The most distinctive residue of this site was a glutamate, the one in the HExxH motif typical of zinc metallopeptidases. It sat on a helix of the target, an anthrax toxin lethal factor-related metalloendopeptidase from Paenibacillus larvae, and the binder was a nanobody. All structures were modelled, and computation rather than experiment decided whether a mutation strengthened, weakened or preserved binding.

Target sequence: MKLYTLFHEFGHTVDHLLFDNISLEEEFSEIYEEEKDKITIEDYIKIDSEEFFAGIFGYLYSPYPQIREQIQREAPKTCEFIKNLVENYQPDESTEAA

Starting nanobody: QVQLVESGGGVVQPGRSLRLSCAASGSIFFDVLMGWYRQAPGKQRELVASILEIIDKINYADSVKGRFTISRDNSKNTMYLQMNSLKPEDTAVYYCYALVILIGGDGSFDSGNYWGQGTQVTVSS

Modelled complex:
Amino acid sequence: MKLYTLFHEFGHTVDHLLFDNISLEEEFSEIYEEEKDKITIEDYIKIDSEEFFAGIFGYLYSPYPQIREQIQREAPKTCEFIKNLVENYQPDESTEAA
Amino acid sequence: QVQLVESGGGVVQPGRSLRLSCAASGSIFFDVLMGWYRQAPGKQRELVASILEIIDKINYADSVKGRFTISRDNSKNTMYLQMNSLKPEDTAVYYCYALVILIGGDGSFDSGNYWGQGTQVTVSS
Repeated sequence: MKLYTLFHEFGHTVDHLLFDNISLEEEFSEIYEEEKDKITIEDYIKIDSEEFFAGIFGYLYSPYPQIREQIQREAPKTCEFIKNLVENYQPDESTEAA
Repeated sequence: QVQLVESGGGVVQPGRSLRLSCAASGSIFFDVLMGWYRQAPGKQRELVASILEIIDKINYADSVKGRFTISRDNSKNTMYLQMNSLKPEDTAVYYCYALVILIGGDGSFDSGNYWGQGTQVTVSS
């Protein structure tokens, strides 16, 4: 079963441009190290924290309910981290951030 | 390449309404975040309203809550800002903004930030 490539790239855009490379921050890196070996859905996204964020994001917001349920079961902390980011997103009040 | 074109600005009296439109065109893209910003003379550009597409989360600046409404018509690839009860403090150039995913000619994906040219809104007696 393959993640739709668009959803994965959506995850990278969210990570890098909305949240300023949050997948590289210590909090997420610790979650990545804890959960990277618990997922069964795809091996490629285990290679680093950036790919893990993007891949899990793509599965979490996938149109396929069974995939969403599987990834939340396998990587619950990563999924909660991503959901909290997205649900609490506050755009920058000024445009000085690029 | 994406192009954003604003329309609907003008000169109005305090208490009146305006509706701004932002039409998007160009390369094939998917929205991540869309929004309206404004810049008054001598001030920094500031957020007015935004939509985070993945969860349809709408945010407003405190100064416009209850008066302005952001909305979107996906069939027309157009975003709107309904501005009611306009005040002199709302006088500014209003810009639409989009953060998008682009599909390259080789099938690759990239991200892009795009701004419109701006439309002037003037609220004056």

Numbering runs sequentially along each chain rather than following an antibody scheme. At the start, CDR1 and CDR3 covered the target's helical stretch from T5 to L18, including that glutamate, E9. CDR2 reached the target's F57, Y61 and the region around V86, while the framework lay against its tail. Each mutant was built on and compared with the reference, meaning the best design so far, and all mutations were in the nanobody.

## Mutant 1: S50V and I55R

The S50V/I55R variant was predicted to bind less avidly than the reference. In CDR2, S50 had only grazed the target's P91, while I55 had packed on its V86 and E87. The mutant could not be placed reliably. Putting a charge on a hydrophobic contact may have hurt, but neither mutation was tested alone.

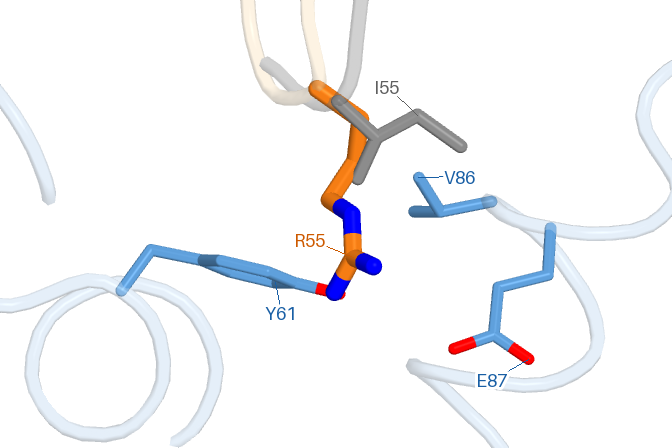
I55R beside the target's Y61, V86 and E87, with the old side chain gray, the new one orange and target residues blue. These views use one predicted model apiece and draw its polar contacts as dashes; the text goes by what most predictions agree on, which may be fewer bonds.

## Mutant 2: L52F

The computed effect of L52F on binding was neutral. This CDR2 leucine had packed on the target's V86 and Y89. Phenylalanine kept V86 and exchanged Y89 for V14 and L18, so the hydrophobic patch seemed to accept a ring without rewarding it. Leucine stayed.

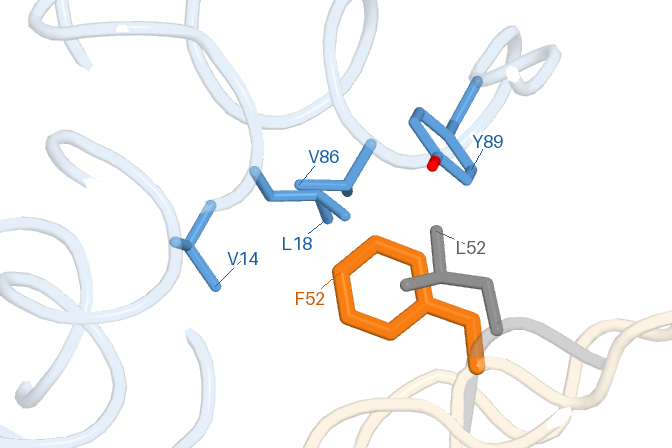
L52F with the target's V14, L18, V86 and Y89.

## Mutant 3: F109P

F109P was evaluated next, and was predicted to bind more weakly than the reference. F109 in CDR3 had rested on the target's T5, L6 and E9, and the proline version gave no trustworthy model of the complex. Proline probably offered too little surface to replace the ring, and may also have bent the loop.

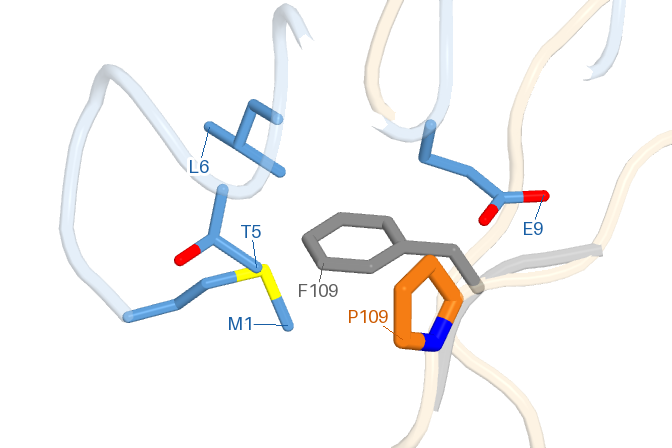
F109P near the target's M1, T5, L6 and E9.

## Mutant 4: V32S

Against the reference, V32S likely lost on binding. V32 in CDR1 had packed on the target's F10 and T13. With serine the binding mode was uncertain, but a small hydroxyl side chain would plausibly cover that largely nonpolar surface less well.

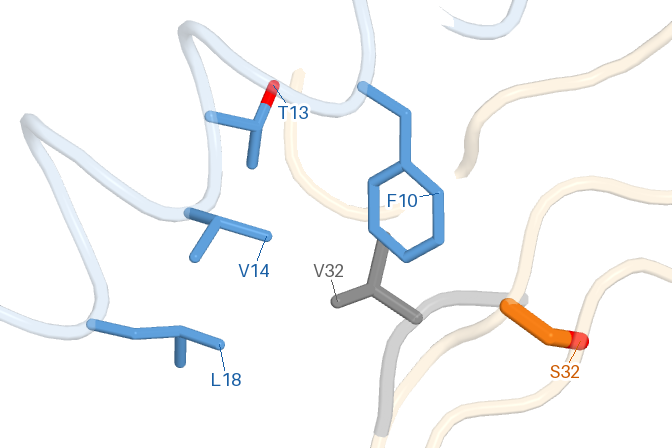
V32S with the target's F10, T13, V14 and L18.

## Mutant 5: K57I

The K57I variant was expected to bind less tightly than the reference. K57 in CDR2 had lain against the target's E87, and the mutant found no convincing placement. A long, positive side chain presumably suited this acidic spot better than a short, branched hydrocarbon.

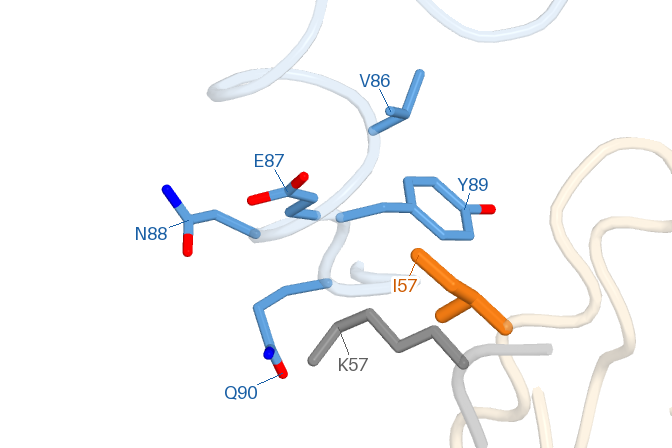
K57I alongside the target's V86, E87, N88, Y89 and Q90.

## Mutant 6: D31P

The predicted effect of D31P was favorable. Both the old and new CDR1 residues merely brushed the target's F10, so direct contact did not explain it. Elsewhere, the binder's I54 shifted from the target's F10 to F7, and its I101 picked up E9. Either stiffening the loop or removing the aspartate could have helped. This became the reference.

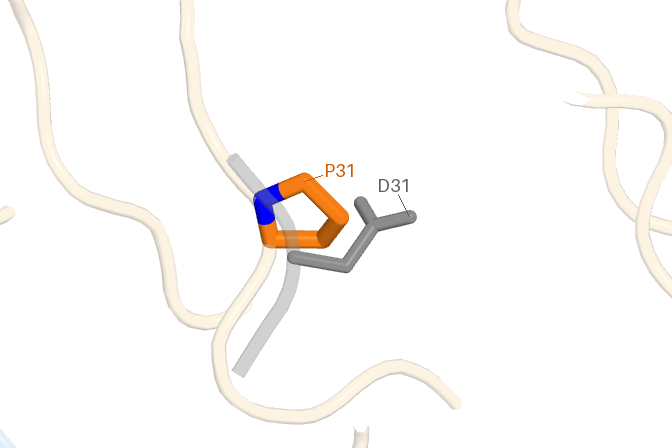
D31P, with no target residue close enough to be drawn.

## Mutant 7: S111L

When S111L was evaluated, its modelled binding was weaker than the reference's. S111 in CDR3 had both packed on and hydrogen bonded to the target's T13. The mutant's pose was unreliable, though leucine's inability to make that bond was a reasonable suspect.

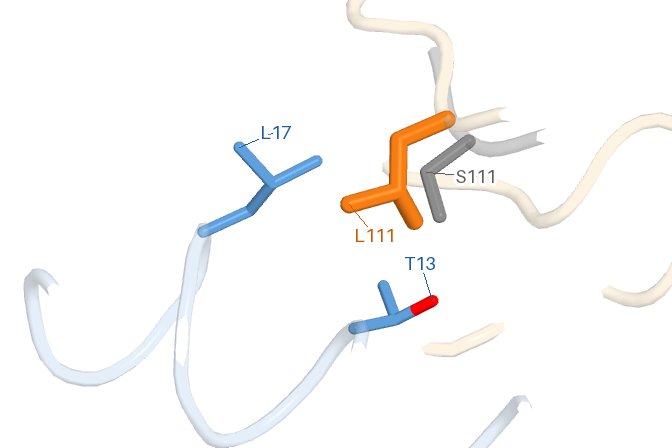
S111L laid onto the earlier design's pose, with the target's T13 and L17.

## Mutant 8: V32H

Against the reference, V32H was predicted to lose by a wide margin. Where valine had fitted against the target's F10 and T13, histidine yielded no dependable arrangement. With both a smaller and a larger polar residue faring worse, this position appeared to need a compact hydrophobe.

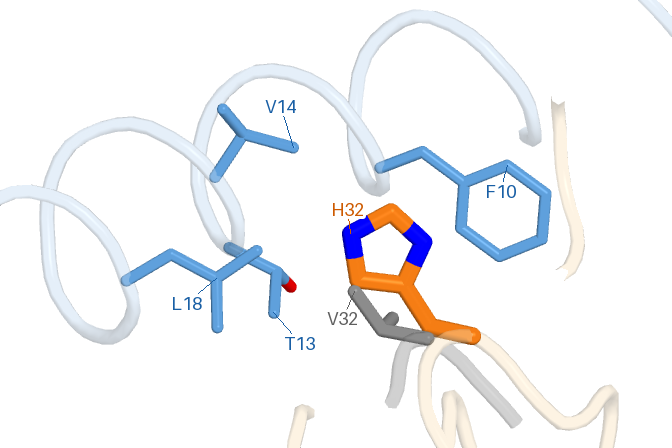
V32H among the target's F10, T13, V14 and L18.

## Mutant 9: P31A

The P31A variant was likely to bind about as well as the reference. Alanine, like proline, hardly reached the target's F10. The tie suggested that the earlier gain owed more to losing aspartate than to proline's rigidity. Proline was retained.

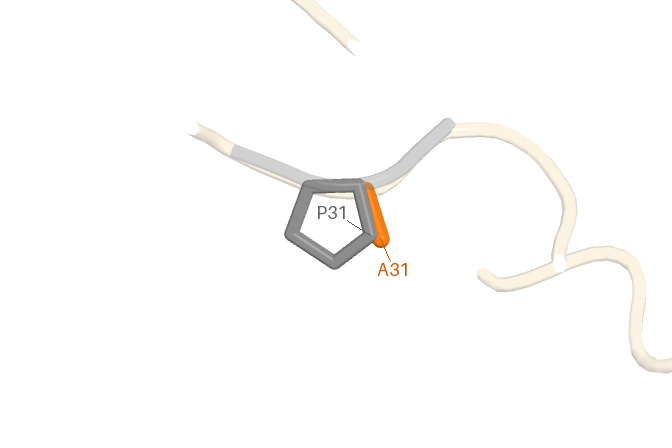
P31A, with no target residue within drawing range.

## Mutant 10: N59K and F109W

The combined effect of N59K and F109W was computed to be detrimental. In the reference, N59 of CDR2 hydrogen bonded to the backbone of the target's Y89 and packed on P91, while F109 covered the target's T5, L6 and E9. No clear pose emerged. Either larger side chain might have disturbed the fit, and their effects could not be separated.

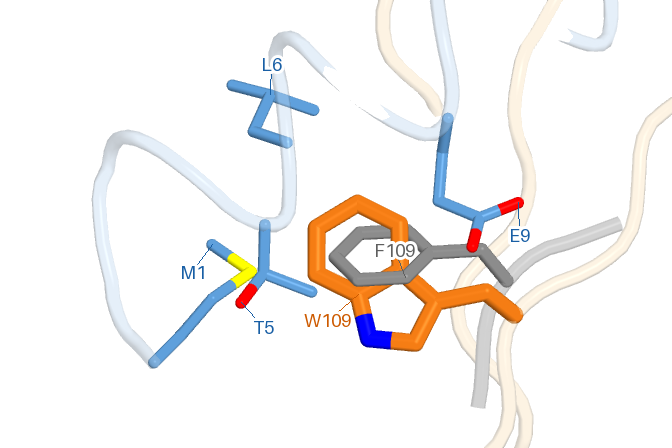
F109W beside the target's M1, T5, L6 and E9.

## Mutant 11: L99I

On evaluation, L99I was predicted to bind more strongly than the reference. This CDR3 leucine had touched the target's T13, L17 and L18, whereas isoleucine packed only on L17. The binder's S111 also lost its hydrogen bond to the target's T13, but Y37 and K57 gained bonds to the target backbone at D92 and Y89, respectively. The benefit may have come from reseating the whole nanobody. L99I was carried forward.

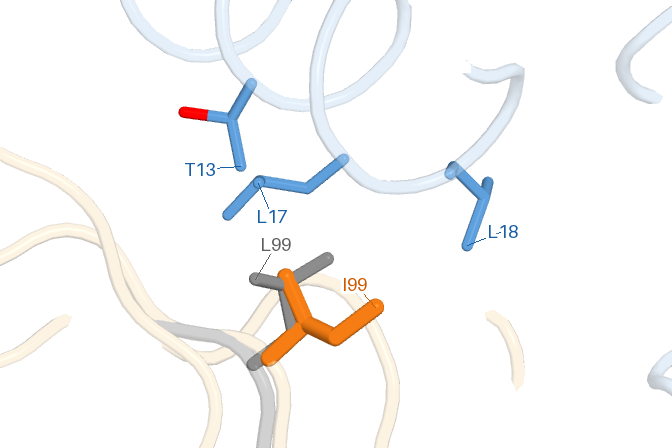
L99I with the target's T13, L17 and L18.

## Mutant 12: I101V

Against the reference, I101V likely won on binding. The CDR3 isoleucine had packed on the target's L6, E9 and F10, and valine traded L6 for T13. The binder's S111 regained its hydrogen bond to the target's T13 and also met L17. Trimming a methyl group perhaps let the loop settle better on the helix. This mutant became the reference.

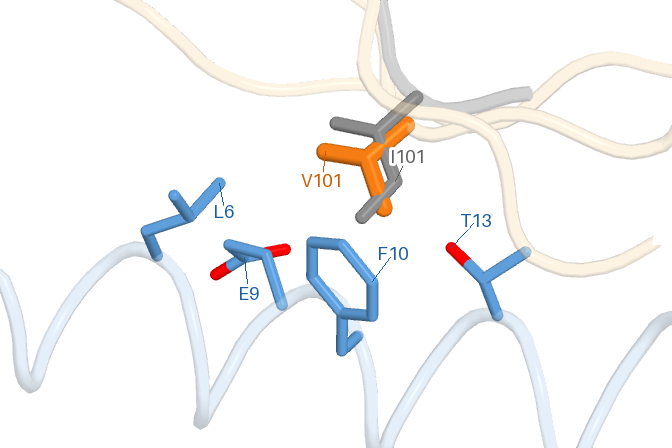
I101V against the target's L6, E9, F10 and T13.

## Mutant 13: L33Y and F109G

The L33Y/F109G variant was predicted to bind less avidly than the reference. Tyrosine in CDR1 kept leucine's contacts with the target's L18 and Y89 and added P91. Glycine gave up the phenylalanine's packing on the target's M1, T5 and L6, and scarcely reached E9. The framework's Y37 and Q44 also lost hydrogen bonds to the target's tail. Removing the ring looked the likelier cause, though it was not isolated.

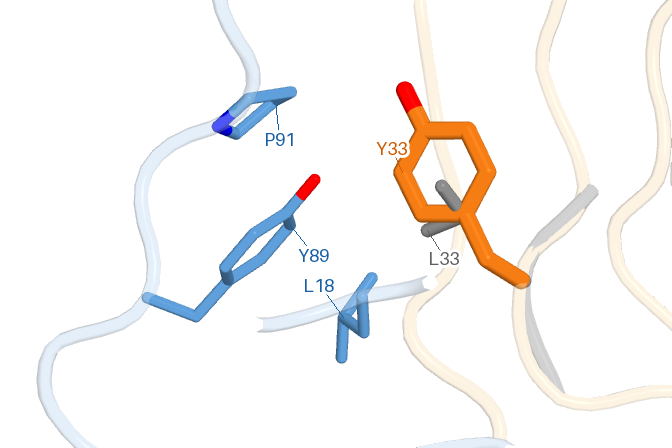
L33Y with the target's L18, Y89 and P91.

## Mutant 14: S111E and N113R

The modelled effect of S111E with N113R was favorable. Glutamate preserved serine's hydrogen bond to the target's T13 and its packing on T13 and L17, then reached H16 for both a hydrogen bond and packing. N113, also in CDR3, had only skimmed the target's L17, but arginine hydrogen bonded to its backbone. Longer polar side chains apparently suited this end of the helix. Credit belonged to the pair, and both entered the reference.

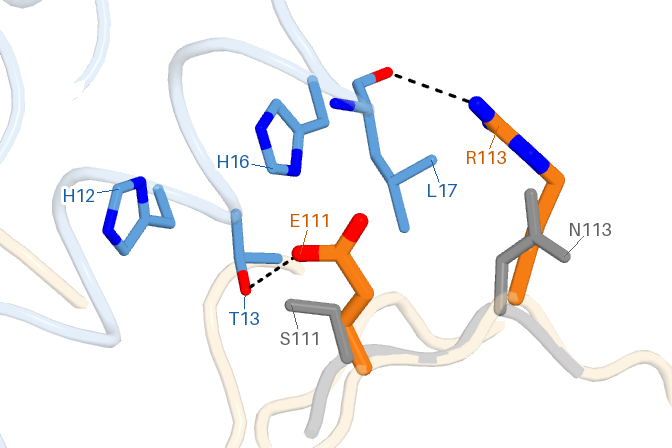
S111E and N113R with the target's H12, T13, H16 and L17.

## Mutant 15: L52I

L52I, once evaluated, was predicted to bind far more weakly than the reference. Isoleucine kept the target's Y89 but lost V86. Other CDR2 residues gained contacts, yet the framework's Y37 and L47 lost their hydrogen bonds to the target's D92 and E93. Since phenylalanine had been tolerated, branching next to the backbone seemed a likelier problem than size.

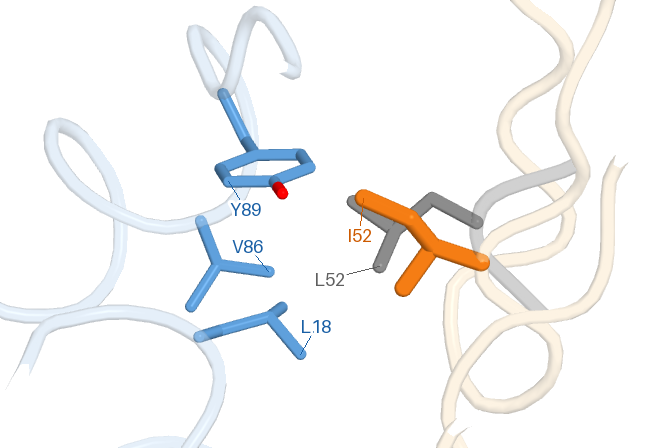
L52I near the target's L18, V86 and Y89.

## Mutant 16: L33E and V101T

Against the reference, L33E with V101T likely tied on binding. Glutamate still packed on the target's Y89 and now hydrogen bonded to it. Threonine kept valine's packing on the target's E9 and F10 and added a bond to T13. The new bonds may only have repaid the cost of taking polar groups out of water, or the mutations may have offset each other. Neither was kept.

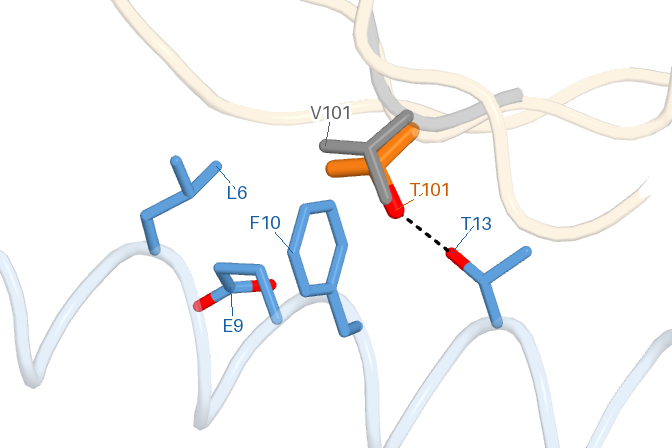
V101T with the target's L6, E9, F10 and T13.

## Mutant 17: E111L

The E111L variant was expected to bind much less avidly than the reference. Leucine kept only the packing on the target's L17, losing glutamate's hydrogen bonds to T13 and H16. The binder's F30, V32 and K57 lost contacts too. Leucine had now fared worse than both serine and glutamate here, which pointed to a need for a polar side chain.

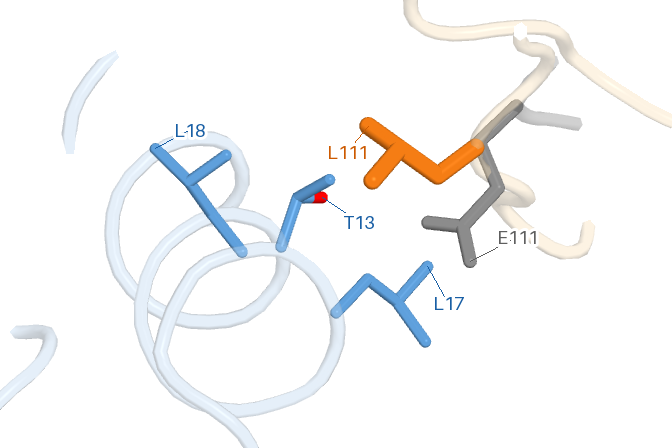
E111L, with the old binder laid onto the new pose beside the target's T13, L17 and L18.

## Mutant 18: F30I

The predicted effect of F30I was neutral. Isoleucine packed on the target's L6 and F10 just as the CDR1 phenylalanine had, with some reshuffling of contacts elsewhere. Hydrophobic cover seemed to matter more than aromaticity. The reference was unchanged.

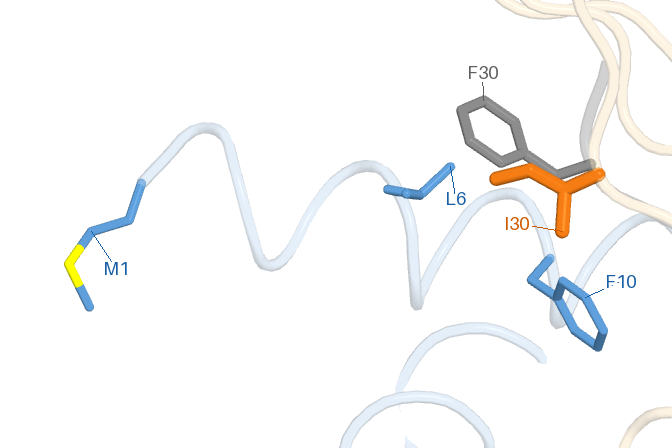
F30I beside the target's M1, L6 and F10.

## The final design and what the target favored

Mutant 14 was the best overall, carrying D31P, L99I, I101V, S111E and N113R. It was predicted to bind far better than the starting nanobody, and its interface was modelled with confidence.

Final nanobody: QVQLVESGGGVVQPGRSLRLSCAASGSIFFPVLMGWYRQAPGKQRELVASILEIIDKINYADSVKGRFTISRDNSKNTMYLQMNSLKPEDTAVYYCYAIVVLIGGDGSFDEGRYWGQGTQVTVSS

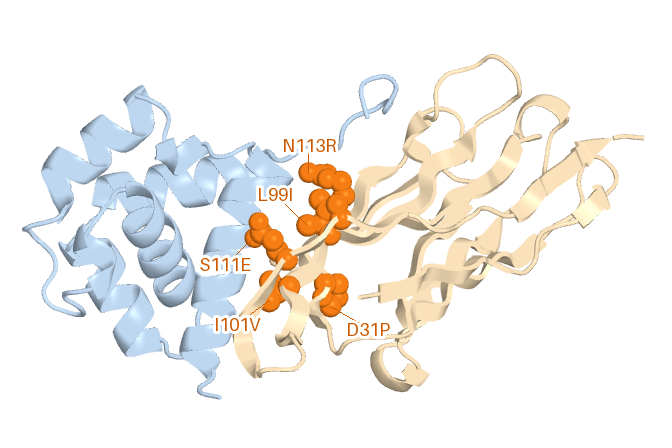
The whole final complex, with the target pale blue, the binder pale orange and the side chains that differ from the start as orange spheres.

Along the target's first helix, the predictions favored well-fitted hydrophobic side chains. That meant phenylalanine or isoleucine at binder position 30, valine at 32 and phenylalanine at 109, together covering the target's T5, L6, E9, F10 and T13. Isoleucine was preferred to leucine at binder position 99, and valine to isoleucine at 101. Near the target's T13, H16 and L17, the preference turned polar, with glutamate at 111 paired with arginine at 113.

In CDR2, the models favored leucine or phenylalanine at 52 against the target's V86, and lysine at 57 bonding to the target backbone at E87 and Y89. The binder's I54 covered the target's F57 and Y61, and the framework's Y37, R45 and L47 held the tail through its backbone, though none of these was varied.

The predictions argued against aspartate at binder position 31, serine or histidine at 32, isoleucine at 52 or 57, proline at 109 and leucine at 111. They did not always reward extra contacts, and tended to favor side chains that let the nanobody engage the helix and the tail together.